# Substitutions in a Minibinder Against an Azospirillum Rhodanese Domain-Containing Protein

Target sequence: MSDYRSPTPDGIAGGETVDTPAVQSLLSQGRVIPIFVQRLERSTLPGAPWLQSKPYRQIPGSVWLPNVGMGAPDDATLAWFEAQLQRLTAGDRTRDLLFYCLSDCWLSWNAAKRALLLGYARVHWYPTGIDGWMEAGLPTEEAHPPPPPPPGPARNPSAP

Starting minibinder sequence: SEESEEDEDDEEIWREFKEELKAEFDGDDDELLEELYRLFRRDGEDLRDEEDREMFIEMFMEAREELERLRRR

In silico complex, binder last:
């Protein structure tokens, strides 16, 4: 299983590729919603909590939406992503959205592309992500995962 | 090979650590512990390292607490 640390594309059609100074500018204007998309594992136990082997860092003020950039997310994850974007934007599809994860991480590109396909007009992709942010010596905060989405419909509980 | 012996040592260290945790925490956490161990191994953590063991305990306790919250709704 890959963690999506491969060279990413040069850009994203329909959106804007941004570097660290551009992210700083967007944040200083107070108009961007920074979205951290690092994946997390889910327990198979009932309740399906997130599982982490270590804490993660994020750009201050980010919202963490795990797994929305996976290559083949289930329908529940996609519905959850759409609902989270609706909540964060209050339904305004012209809000600035910034997607990032680690350097060379396809997860952020995939998440940004999905936001574009959902009709969000101002999508920014930050390919160097939290790694580039930290290399620039900029402040971070500990990332805390949100309550996980409900598990997808699916499972066939046996009914004898 | 030496890799083969190191893998066997890792399994023994895990078994001992898991039994310590099961004795410390009242509950049937075997499955959660195994899931978390798999994740730690995948991420290259080393349970011979005390910092990694303490991180494991912290992540385990957080997962248990979150599981209880999710069941309470």
């Amino acid at each position: 299983m890959s963690d999506y640390r491969s060279p990413t594309p040069d850009g994203i059609a329909g959106g804007e590729t941004v570097d660290t100074p551009a992210v700083q500018s967007l944040l200083s204007q107070g108009r961007v919603i920074p979205i951290f998309v690092q994946r997390l594992e889910r327990s198979t136990l009932p309740g399906a909590p997130w599982l982490q082997s270590k804490p993660y860092r994020q750009i201050p003020g980010s919202v963490w939406l795990p797994n929305v950039g996976m290559g083949a997310p289930d329908d529940a994850t996609l519905a959850w992503f759409e609902a989270q974007l609706q909540r964060l934007t209050a339904g305004d599809r012209t809000r600035d959205l910034l997607f990032y994860c680690l350097s060379d991480c396809w997860l952020s590109w995939n998440a940004a592309k999905r936001a574009l396909l959902l009709g969000y007009a101002r999508v920014h992709w930050y390919p160097t992500g939290i790694d580039g942010w930290m290399e620039a010596g900029l402040p971070t905060e500990e990332a805390h995962p949100p309550p996980p989405p409900p598990p997808g419909p699916a499972r066939n509980p046996s009914a004898p | 090979s030496e890799e083969s012996e190191e893998d066997e040592d890792d399994e023994e260290i895990w078994r001992e650590f898991k039994e310590e945790l099961k004795a410390e925490f009242d509950g049937d956490d075997d499955e959660l512990l195994e899931e978390l161990y798999r994740l730690f191994r995948r991420d290259g953590e080393d349970l011979r390292d005390e910092e990694d063991r303490e991180m494991f305990i912290e992540m385990f306790m957080e997962a248990r607490e979150e599981l209880e919250r999710l069941r309470r709704r």

The site on the target, a rhodanese domain-containing protein from Azospirillum, consisted of loops, chiefly the stretch from E41 to P55. The 73-residue binder met it with helix 2 (including positions 31 to 43) and helix 3 (including positions 55 to 70). All structures and binding effects described here came from computational prediction rather than experiment.

Each round modified the parent, meaning the best design up to that point. Substitutions were carried forward only when a variant became the new parent.

## Round 1: D43S + E66Y

Binder D43 hydrogen-bonded to target S53, and binder E66 rested on target P49. The predicted interaction between the target and this variant suffered greatly. The variant could not be placed reliably on the target. Removing the carboxylate that bonded to S53 was a possible cause, although the substitutions were not tested separately.

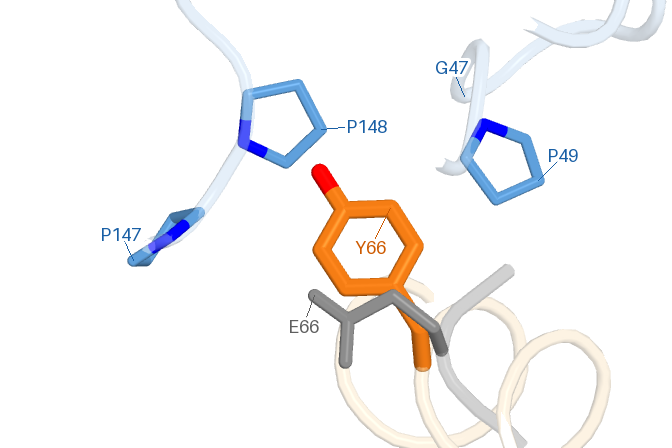
Binder E66Y near target G47, P49, P147 and P148, with the old side chain in gray, the new one in orange and target residues in blue. Each close-up shows one of several predicted models, with close polar atoms joined by dashes; the discussion ignores those that don't recur across predictions.

## Round 2: E35Y + L39Y

Binder E35 hydrogen-bonded to target S43 and T44, while binder L39 lay against target L51, Q52 and S53. The computed effect on binding, judged against the parent, was a large reduction. No dependable bound arrangement emerged. The rings may have crowded the loop while removing the glutamate's hydrogen bonds.

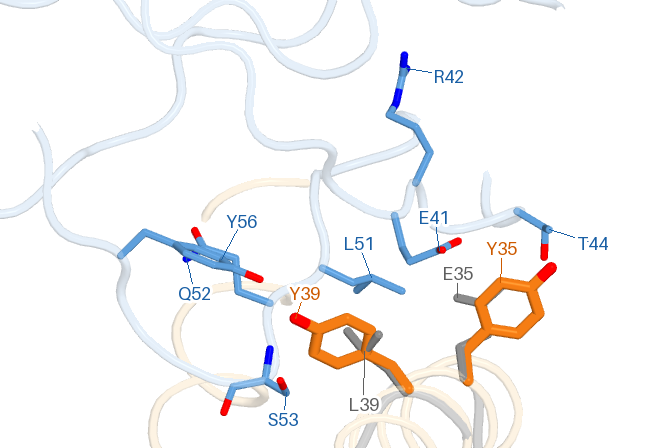
Binder E35Y + L39Y, overlaid on the parent's pose, near target E41, T44, L51, Q52 and S53.

## Round 3: M55N + M59A

On helix 3, binder M55 touched target K54 and P55, and binder M59 covered target Q52 through K54. In silico, the pair lowered affinity. Binder N55 only grazed target S53 and P55, and binder A59 scarcely reached target Q52, suggesting that the shorter side chains left this stretch poorly covered.

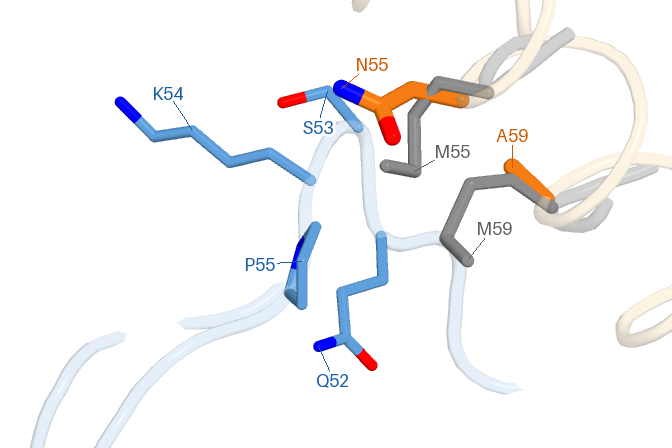
Binder M55N + M59A beside target Q52, S53, K54 and P55.

## Round 4: M55N + M59F

The same binder methionines, which together spanned target Q52 through P55, were replaced again. Introducing this pair was predicted to raise binding, and the variant became the parent.

Binder F59 lay along that whole stretch, and binder N55 touched target P55. Elsewhere, binder L67 gained target L45, while binder L70 lost target P49 and P148. Because round 3 also contained N55, the difference between these variants belonged to position 59, where a broad ring probably supplied packing that alanine could not.

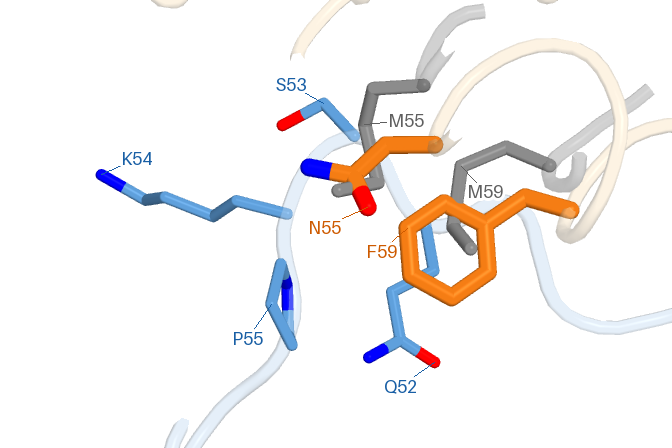
Binder M55N + M59F beside target Q52, S53, K54 and P55.

## Round 5: E31D + L32M

Binder E31 and L32 both leaned on target L45. The modelled interaction with the target suffered. Both replacements still touched L45, but binder L67 no longer did, so packing around this target leucine may have loosened.

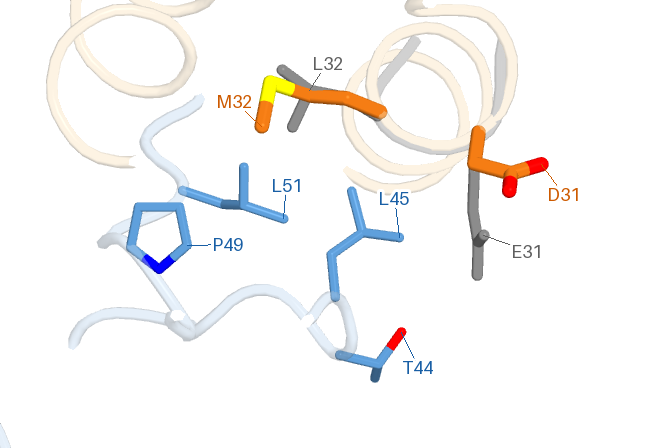
Binder E31D + L32M near target T44, L45, P49 and L51.

## Round 6: N55H + F59G

Binder N55 touched target P55, and binder F59 spanned target Q52 through P55. Relative to the parent, the predicted effect was a reduction in binding. Binder H55 kept the proline contact, but G59 hardly met target Q52, and contacts along binder helix 2 shifted. Glycine lacks a side chain and tends to destabilize helices, and either property could have contributed.

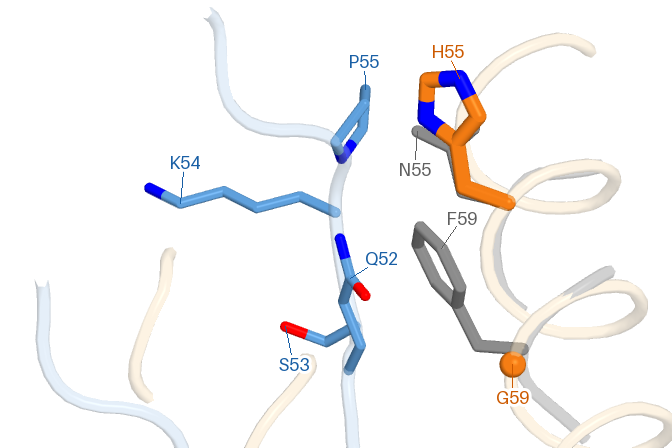
Binder N55H + F59G beside target Q52, S53, K54 and P55.

## Round 7: E35D + L67V

Besides forming hydrogen bonds, binder E35 packed against target S43 and L51; binder L67 touched target L45 and P49. In silico, these substitutions lowered affinity. Binder D35 preserved the hydrogen bonds but lost the packing, and binder V67 retained only target P49. Each replacement was one carbon smaller, suggesting that reach mattered at one or both positions.

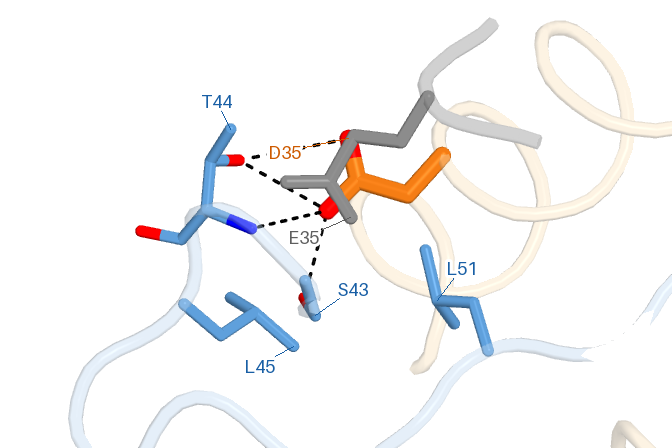
Binder E35D near target S43, T44, L45 and L51.

## Round 8: F40I + N55L

Binder F40 contacted target S53, and binder N55 contacted target P55. Introducing the two aliphatic residues was predicted to lower binding. Both kept the same partners, so the contacts did not explain the result.

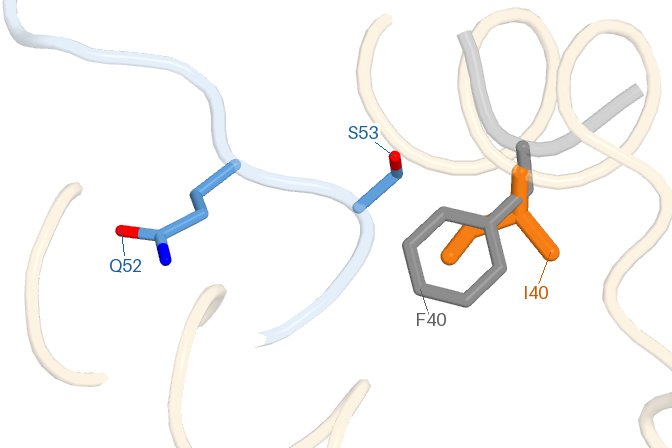
Binder F40I beside target Q52 and S53.

## Round 9: L39I + R42W

In this parent, binder L39 touched target E41, L51, Q52 and S53, while binder R42 just brushed target E41. The computed interaction suffered severely. Binder I39 kept only target E41 and L51, and binder W42 made glancing contact with target R39. Replacing a positive side chain near target E41 with a bulky neutral ring may have been costly, though its share of the loss was not isolated.

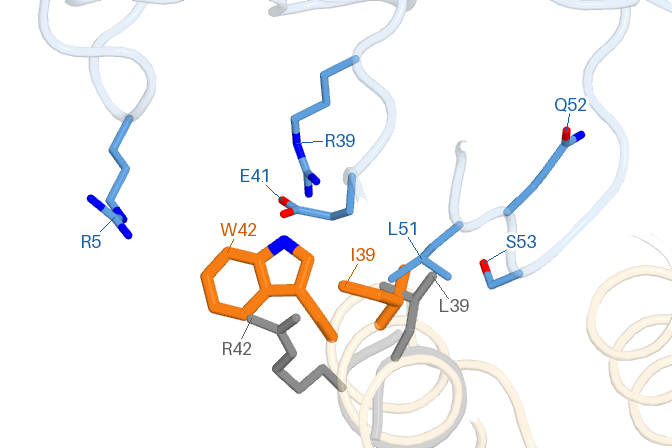
Binder L39I + R42W near target R39, E41, L51, Q52 and S53.

## Round 10: N55A + F59Y

Binder N55 and F59 both met target P55, with the ring also covering target Q52 through K54. The expected effect on binding, compared with the parent, was a reduction. Binder A55 made no lasting contact, and Y59 covered only target Q52 through K54. Leaving the target proline uncovered was a likely cause.

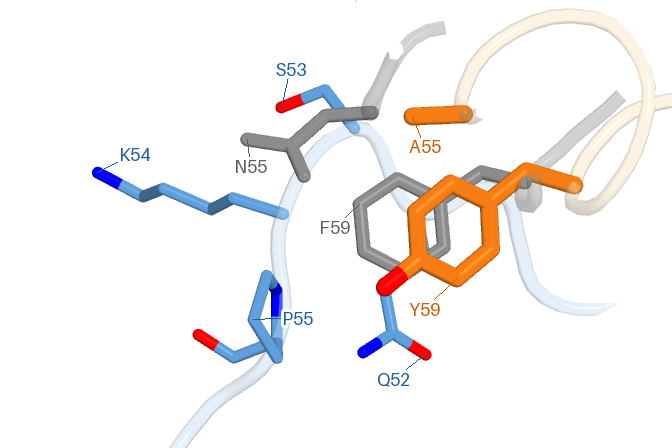
Binder N55A + F59Y beside target Q52, S53, K54 and P55.

## Round 11: E35F + L67V

Binder E35 hydrogen-bonded to target S43 and T44, and binder L67 bridged target L45 and P49. In silico, affinity fell sharply, and no reliable complex was obtained. Round 7 shared V67 and lost less, which pointed to position 35. Phenylalanine presumably fared worse than aspartate because it was bulkier and could not form those hydrogen bonds.

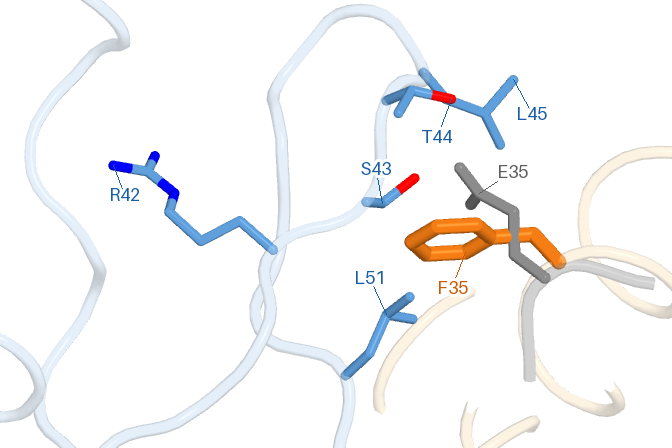
Binder E35F, overlaid on the parent's pose, near target S43, T44, L45 and L51.

## Round 12: E31K + F59L

Binder E31 rested on target L45, and binder F59 on target Q52 through P55. Introducing this pair was predicted to weaken binding. Binder K31 still touched target L45, but L59 fell short of target P55, and binder F40 lost target S53. Reduced coverage was a plausible cause, although the charge reversal could also have mattered.

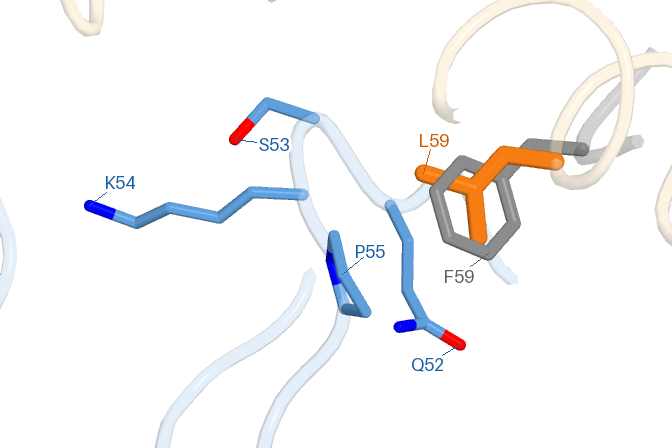
Binder F59L beside target Q52, S53, K54 and P55.

## Round 13: E31Q + L39V

Binder E31 touched target L45, and binder L39 touched target E41 and L51 through S53. The modelled interaction benefited, and this variant became the parent.

Binder Q31 kept its packing and added a hydrogen bond to target T44, while V39 retained target E41 and L51. Binder R38 formed a salt bridge with target E41, and binder L36 and E45 gained target L51 and K54, respectively. The amide, which can donate hydrogen bonds, may have helped, as may a closer fit around the smaller valine.

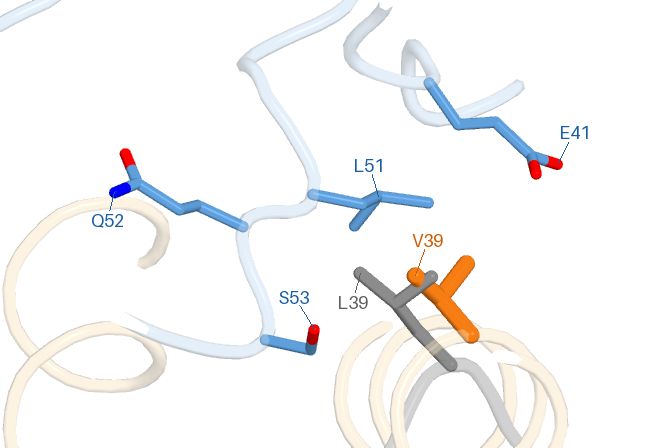
Binder L39V near target E41, L51, Q52 and S53.

## Round 14: L32I + E45F

Binder L32 contacted target L45, and E45, in a binder loop, formed a salt bridge with target K54. Judged against the parent, the computed effect was reduced binding. Binder I32 kept its contact, whereas F45 found no stable partner. Loss of the charge pair seemed the simplest explanation.

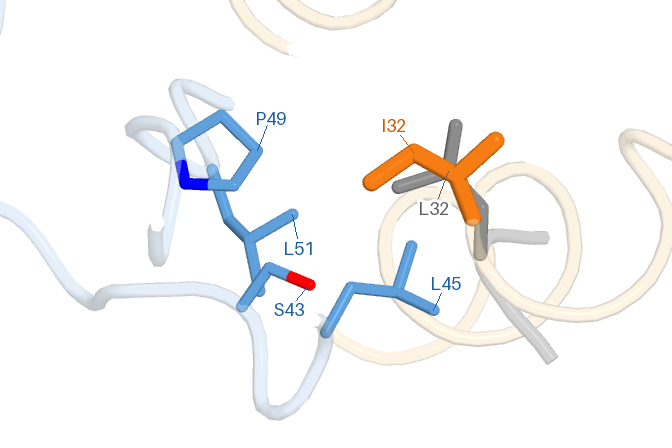
Binder L32I near target S43, L45, P49 and L51.

## Round 15: E58R + E66Y

Binder E58 sat near the similarly negative target E142, and binder E66 rested on target P49. In silico, the pair raised affinity, and the variant became the parent.

Binder R58 formed a salt bridge with target E142, and Y66 packed against target P49 and P148, although binder F40 lost target S53 and binder L67 lost target L45. Turning repulsion into attraction and setting a ring against prolines were both plausible gains. E66Y had also appeared in round 1, so that loss probably reflected D43S or the different parent.

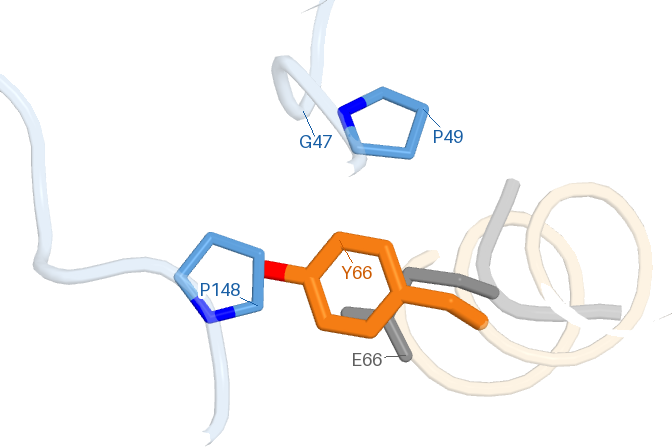
Binder E66Y near target G47, P49 and P148.

## Round 16: E19A + F59Q

Binder E19, on helix 1, had no persistent target contact, while binder F59 covered target Q52 through P55. Introducing these substitutions was predicted to lower binding. Binder A19 likewise had no partner, and Q59 reached only target Q52. Lost ring packing probably outweighed a new hydrogen bond from binder Y66 to the backbone of target G47.

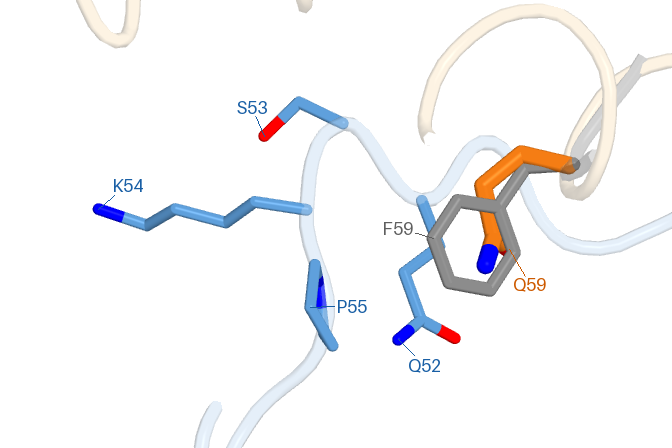
Binder F59Q beside target Q52, S53, K54 and P55.

## Round 17: L32A + Y66W

Binder L32 lay against target L45, and binder Y66 against target P49 and P148. The predicted interaction suffered. Binder W66 kept both prolines, added target P147 and hydrogen-bonded to the backbone of target G47, but A32 scarcely reached target L45. The missing leucine packing may have cost more than the larger ring offered.

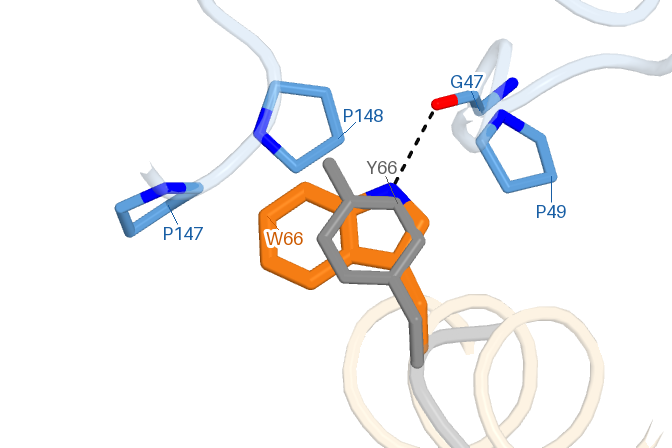
Binder Y66W near target G47, P49, P147 and P148.

## The resulting design

The best design was the round 15 variant, carrying E31Q + L39V + M55N + E58R + M59F + E66Y. Its predicted binding was far better than that of the starting design, and its interface was modelled with confidence.

Final sequence: SEESEEDEDDEEIWREFKEELKAEFDGDDDQLLEELYRVFRRDGEDLRDEEDRENFIRFFMEAREYLERLRRR

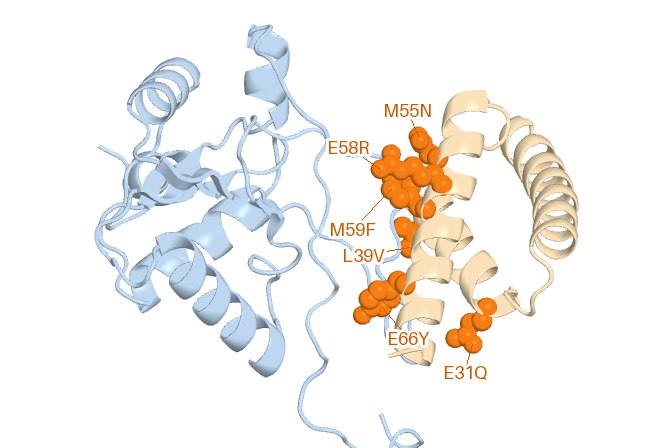
The final complex, with the target in pale blue, the binder in pale orange and side chains that differ from the start as orange spheres.

## What the target wants from a binder

Because substitutions came in pairs, most preferences at single positions remained inferences. On binder helix 2, the predictions favored glutamate at 35 and glutamine at 31 for hydrogen bonds to the target's S43–T44 segment, and aspartate at 43 for target S53. They also favored leucine at 32 against target L45 and a compact valine at 39, with binder L36, against target L51.

On helix 3, they favored phenylalanine at 59 across target Q52 through P55, asparagine at 55 beside it, and tyrosine at 66 and leucine at 67 against target P49. Complementary charges completed the modelled interface: binder R38 and R42 with target E41, binder E45 with target K54, and binder R58 with target E142.

The predictions most strongly disfavored variants with an aromatic residue at binder position 35, and those containing D43S or R42W. They also went against shortening positions 32, 35 or 67, removing the charge at 45, and every replacement tried for F59, even tyrosine.